Client: The target is a nuclear transport factor 2 family protein from Erythrobacteraceae: MHRWPALLGIAASLAIAAPVSAQDSSNADVLAVVDTFFEGLNTADAVLMNSVVAEGSLVTFVVESDDRPDLRVRTMEQATEGLVDGGNYYEEYWEPTVLVKGPIAVVWAPYLFDVDGKRSHCGIDVFNLLRLEGEWKITAIQYSVDEGCPAGR

The starting minibinder is: MLTAREEALRNKEAVAEFALPRYGLESLGILRKVARGQELTEEQRRELEEMMRNWRRYEERKAQ

Consultant: All structures and binding outcomes here are computed, and none has been checked by experiment.

Client: Binder L28, in helix 3, rests against target Y89. What does L28→F do?

Consultant: Predicted binding is unchanged, so the starting design remains the baseline. F28 also rests on Y89, suggesting that either hydrophobic side chain serves.

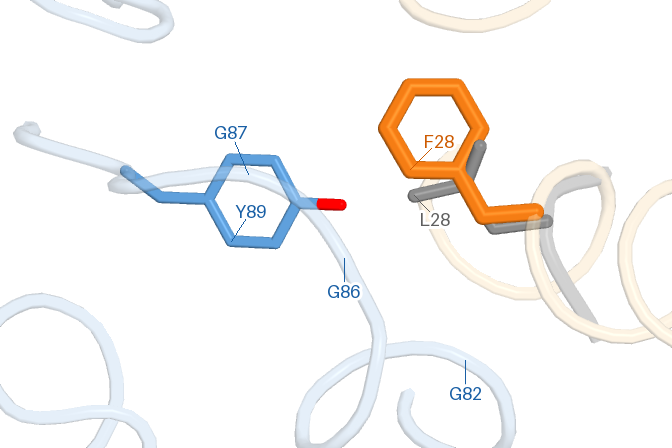
L28→F near target Y89 and G82, with the old side chain gray, the new one orange and target residues blue. These views use one predicted model apiece and draw its polar contacts as dashes; some don't hold up in repeat predictions, and the text doesn't count them.

Client: Binder E50, in helix 4, hydrogen-bonds to target S65 and forms a salt bridge with R72. What about E50→A?

Consultant: The predicted effect is neutral, and the baseline stays. A50 makes no lasting target contact, so those polar interactions seem dispensable in this design.

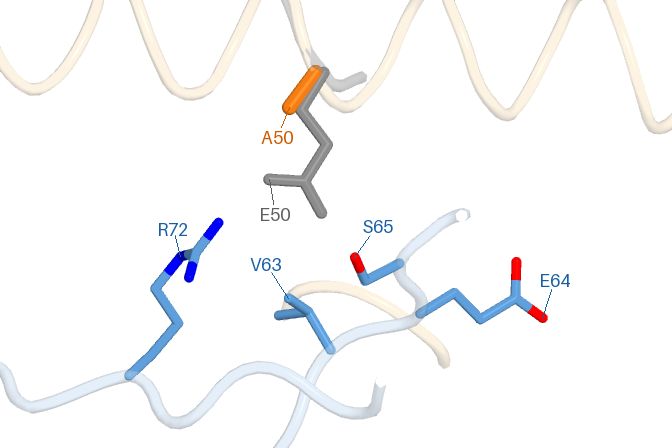
E50→A near target S65 and R72.

Client: In the same helix, E47 forms salt bridges with target R72 and R74. How does E47→W fare?

Consultant: It outperforms by a wide margin in silico and becomes the baseline. W47 gives up both salt bridges and lies against R74, on a target strand. A broad aromatic face can make a cation–π interaction with arginine, which may be worth more than exposed charge pairs.

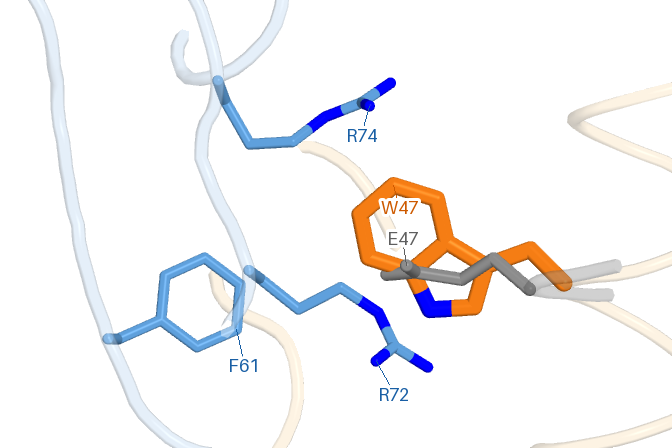
E47→W near target F61, R72 and R74.

Client: Binder G24, in the loop before helix 3, grazes target Y143. What happens with G24→T?

Consultant: The predicted effect is strongly negative, and the substitution is dropped. No reliable bound arrangement emerges. The loop may need glycine's backbone freedom, or lack room for a side chain.

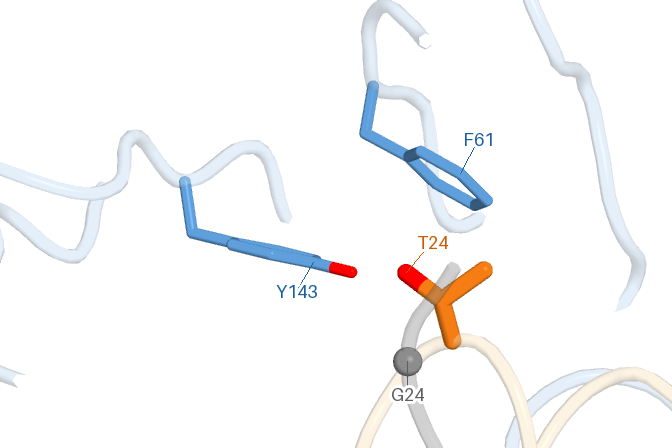
G24→T overlaid on the baseline pose, near target F61 and Y143.

Client: Binder R32, in helix 3, touches target D85 and hydrogen-bonds to Y89 and the G82 backbone. And R32→K?

Consultant: Predicted binding holds level, leaving the baseline as it is. K32 still touches D85 but loses the hydrogen bonds, which apparently add little.

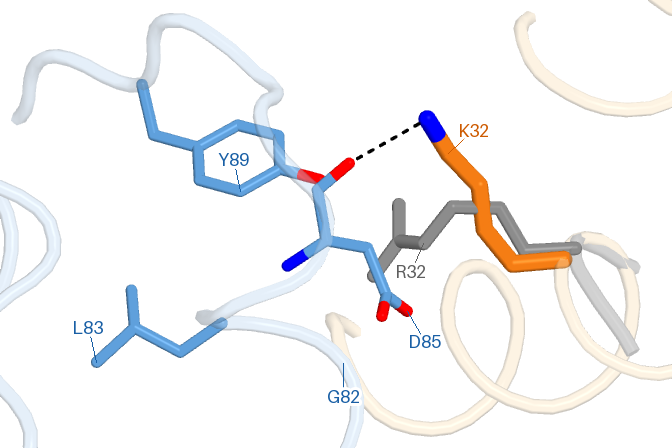
R32→K near target G82, D85 and Y89.

Client: N54, in binder helix 4, only brushes target E64 and S65. What comes of N54→D?

Consultant: It ties with the baseline in silico and is not kept. D54 sits near the like-charged target D66, while binder R57 gains a salt bridge with D67. The two may offset each other.

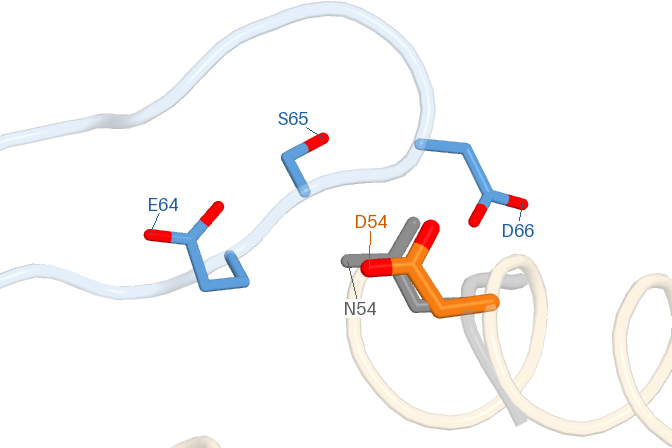
N54→D near target E64, S65 and D66.

Client: K33, in binder helix 3, has slight contact with target E81. What does K33→Y do?

Consultant: Predicted binding is unchanged, so K33 stays. Y33 leans on E81 and hydrogen-bonds to it, but that contact is probably too peripheral to matter.

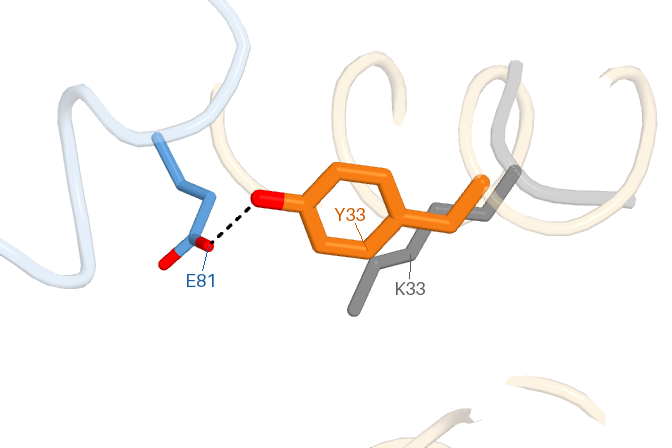
K33→Y near target E81.

Client: Back at binder G24, beside target Y143, what about G24→D?

Consultant: This design is predicted to bind far more weakly and is discarded. As with threonine, the model finds no dependable placement. Since such different side chains have the same effect, the loop likely needs glycine itself.

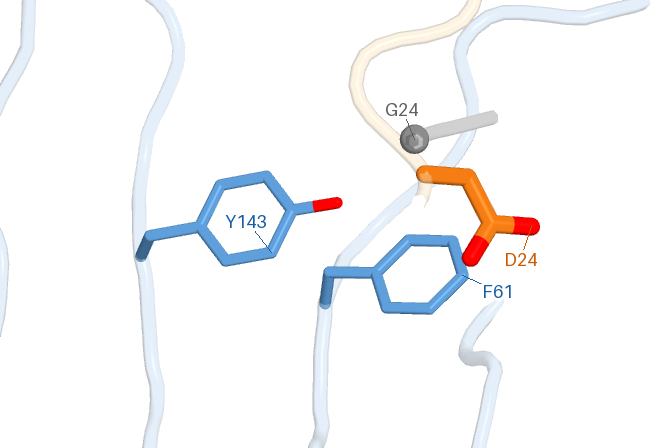
G24→D near target F61 and Y143.

Client: Binder W47 lies against target R74. How does W47→Y compare?

Consultant: It underperforms in silico, and W47 stays. Y47 still meets R74, but its smaller ring probably covers the arginine less well. Elsewhere, binder L25 loses contact with target Y89.

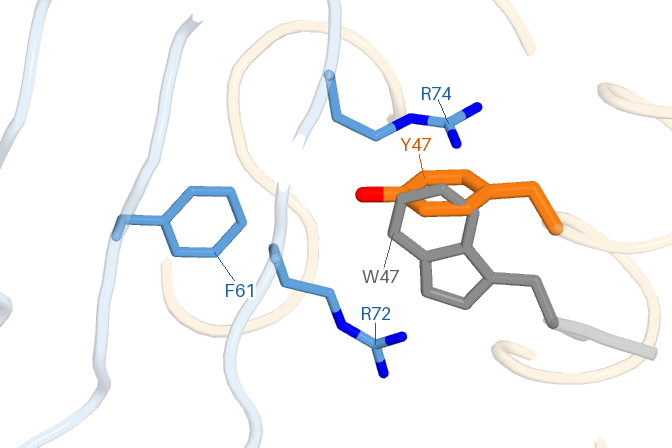
W47→Y near target F61, R72 and R74.

Client: L20, in binder helix 2, sits against target F113 and H121. What happens with L20→S?

Consultant: Predicted binding is improved, and the baseline now carries S20 along with W47. The serine hydrogen-bonds to target S120, while binder L25 and L28 pick up contacts with target T80 and V115. A small polar residue may let the neighboring helix settle better.

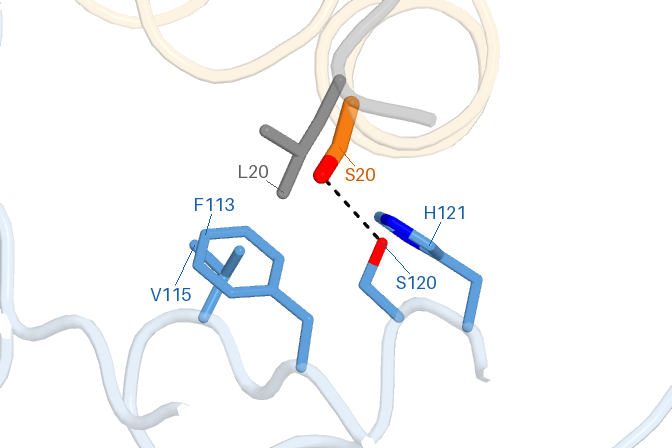
L20→S near target F113, S120 and H121.

Client: Binder K33 now skims target E81 and D85. What about K33→P?

Consultant: Predicted binding is sharply reduced, so the baseline stands. No credible complex is modelled. Because tyrosine is tolerated here, the likely cause is proline disrupting helix 3, which holds several interface residues.

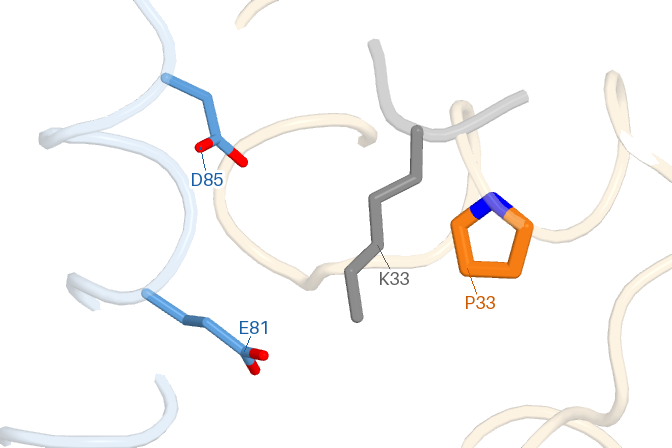
K33→P overlaid on the baseline pose, near target E81 and D85.

Client: Binder E50 still bonds with target S65 and R72, and lies near the like-charged D70. How does E50→T fare?

Consultant: The predicted effect is negative, and E50 stays. T50 hardly reaches R72, and binder N54 and R61 lose their bonds to target D66 and D67. Alanine was tolerated on an earlier baseline, so losing glutamate may not be the whole explanation. Threonine's branched side chain may suit the helix poorly.

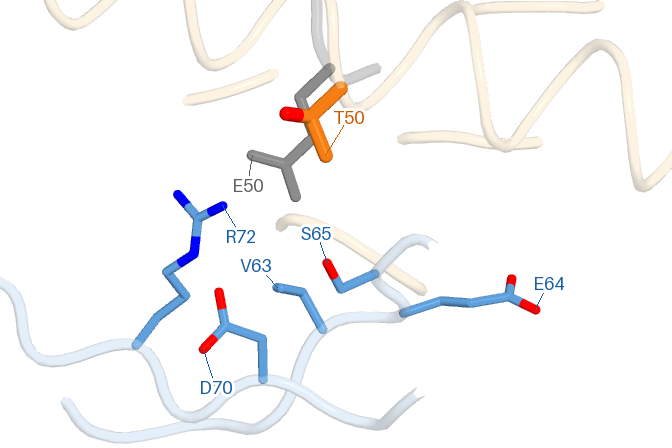
E50→T near target S65, D70 and R72.

Client: E26, in binder helix 3, forms a salt bridge with target R74, touches Q78 and A79, and shares a backbone hydrogen bond with A79. The acidic target E81 is also close. What does E26→K do?

Consultant: It underperforms badly in silico and is set aside. There is no trustworthy pose to inspect, but replacing attraction to R74 with repulsion is a plausible cause.

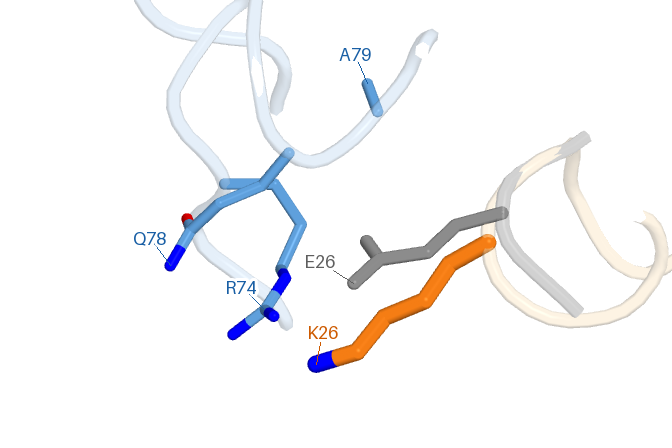
E26→K overlaid on the baseline pose, near target R74, Q78 and A79.

Client: E43, in binder helix 4, also pairs with target R74. And E43→M?

Consultant: The predicted effect is neutral, so E43 remains. M43 lies along R74, and that nonpolar contact may make up for the lost salt bridge.

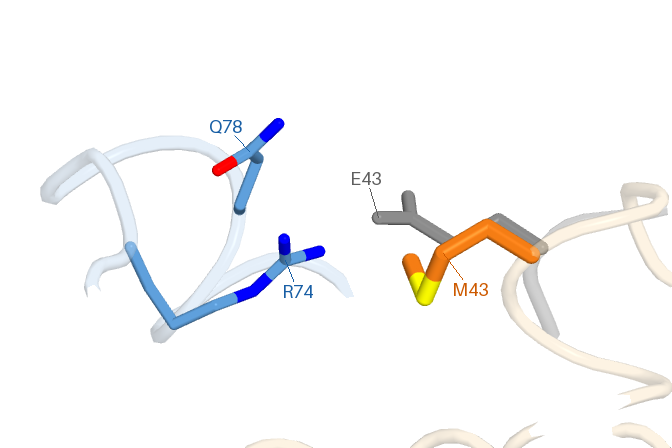
E43→M near target R74 and Q78.

Client: E17, in binder helix 2, forms a salt bridge with target K118. What comes of E17→D?

Consultant: Predicted binding is about the same, and the baseline is retained. D17 preserves the bridge, so either acid seems long enough to reach the lysine.

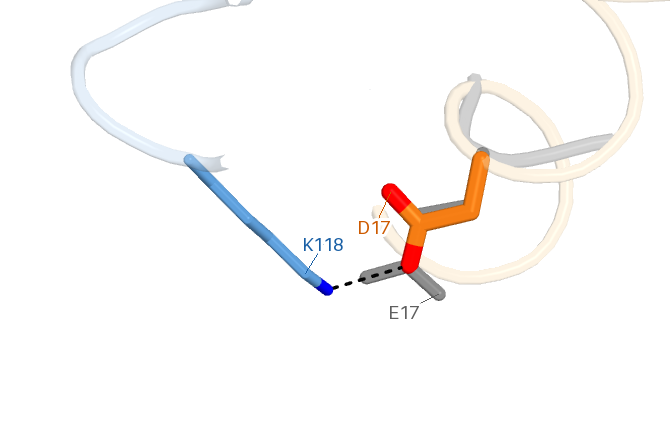
E17→D near target K118.

Client: Returning to binder E26, with its contacts to target R74, Q78 and A79, what about E26→Y?

Consultant: The design is predicted to bind more weakly and is not adopted. Y26 touches R74 and Q78 but loses the salt bridge and the A79 contacts. Together with the larger drop for lysine, this suggests the position prefers a negative charge.

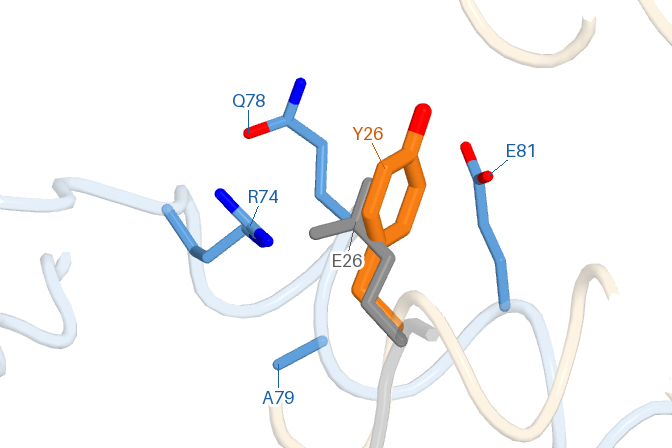
E26→Y near target R74, Q78, A79 and E81.

Client: P21, in binder helix 2, rests on target H121. How does P21→Q compare?

Consultant: Predicted binding is reduced, so P21 stays. Q21 trades the H121 contact for a hydrogen bond to the target S120 backbone. Proline's ring probably supplies both a snug fit and a useful backbone shape.

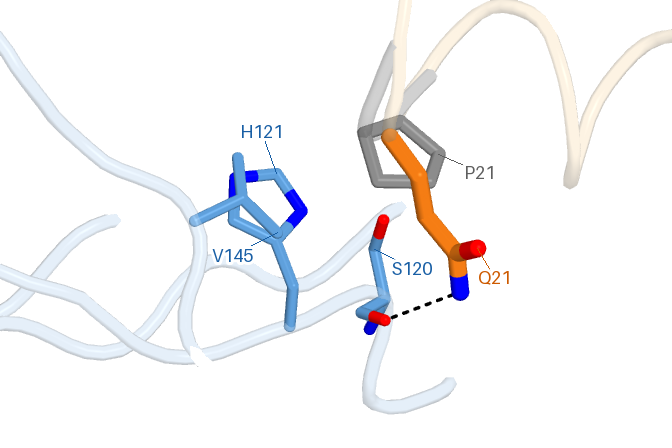
P21→Q near target S120, H121 and V145.

Client: G29, in binder helix 3, scarcely contacts target G82 and D85. What happens with G29→F?

Consultant: This design is predicted to bind more tightly, and F29 joins the baseline. Its ring nestles against target T80, G82, L83 and Y89, and binder R32 gains a hydrogen bond to the G86 backbone. Phenylalanine likely fills a partly hydrophobic space that glycine leaves empty, and may also steady the helix.

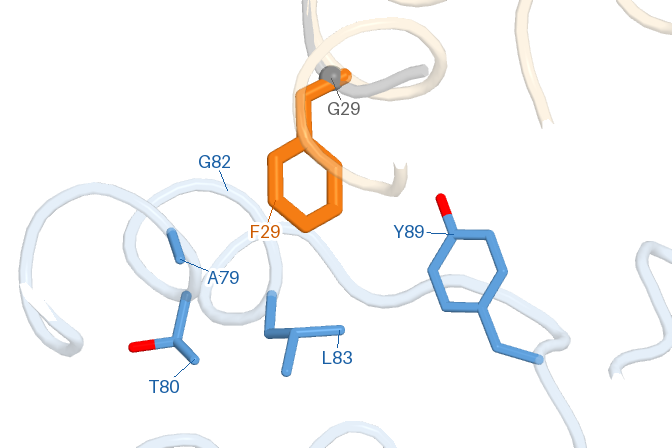
G29→F near target T80, G82, L83 and Y89.

Client: R45, in binder helix 4, has no consistent contact with the target. What does R45→E do?

Consultant: Predicted binding is unchanged, and R45 stays. E45 makes no stable contact either, which probably explains why reversing the charge matters so little.

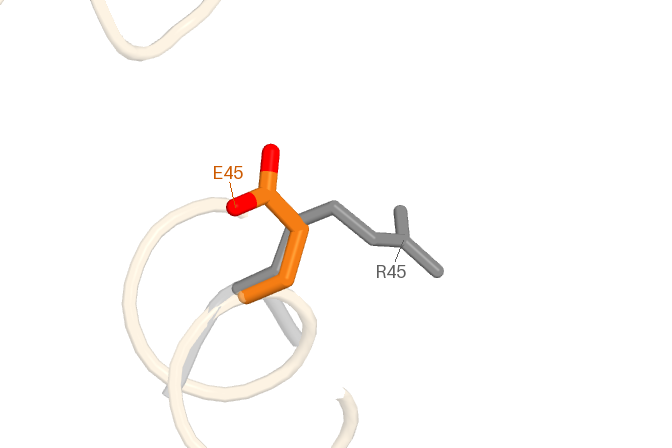
R45→E, with no target residue close enough to be drawn.

Client: Which design is best overall?

Consultant: The one combining E47→W, L20→S and G29→F. It far outperforms the starting design in silico, and its interface is modelled with confidence.

Its sequence is: MLTAREEALRNKEAVAEFASPRYGLESLFILRKVARGQELTEEQRRWLEEMMRNWRRYEERKAQ

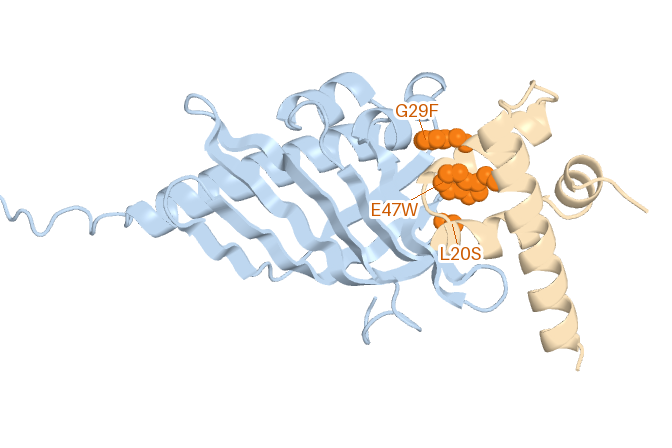
The final complex, with the target pale blue, the binder pale orange and side chains that differ from the start as orange spheres.

Client: What does this target want from a binder?

Consultant: The predictions favor large aromatic side chains at two binder positions. Tryptophan at 47 covers target R74 and does better than glutamate or tyrosine. Phenylalanine at 29 occupies the patch around target T80, L83 and Y89. Beside it, binder L25 and L28 also meet Y89, and position 28 accepts phenylalanine in the starting design.

They also favor glutamate at binder 26, facing target R74, serine at 20 for a hydrogen bond to target S120, proline at 21 against target H121, and glycine at 24 in the loop.

The surrounding polar contacts look more forgiving. Binder positions 17, 32, 43 and 54 each tolerate a substitution without a predicted gain. Binder R53, R57 and R61 pair with the target's acidic loop at D66 and D67, though their importance is untested.

The predictions argue against replacing G24 or P21, putting proline at 33 within helix 3, using lysine or tyrosine at 26, and placing threonine at 50.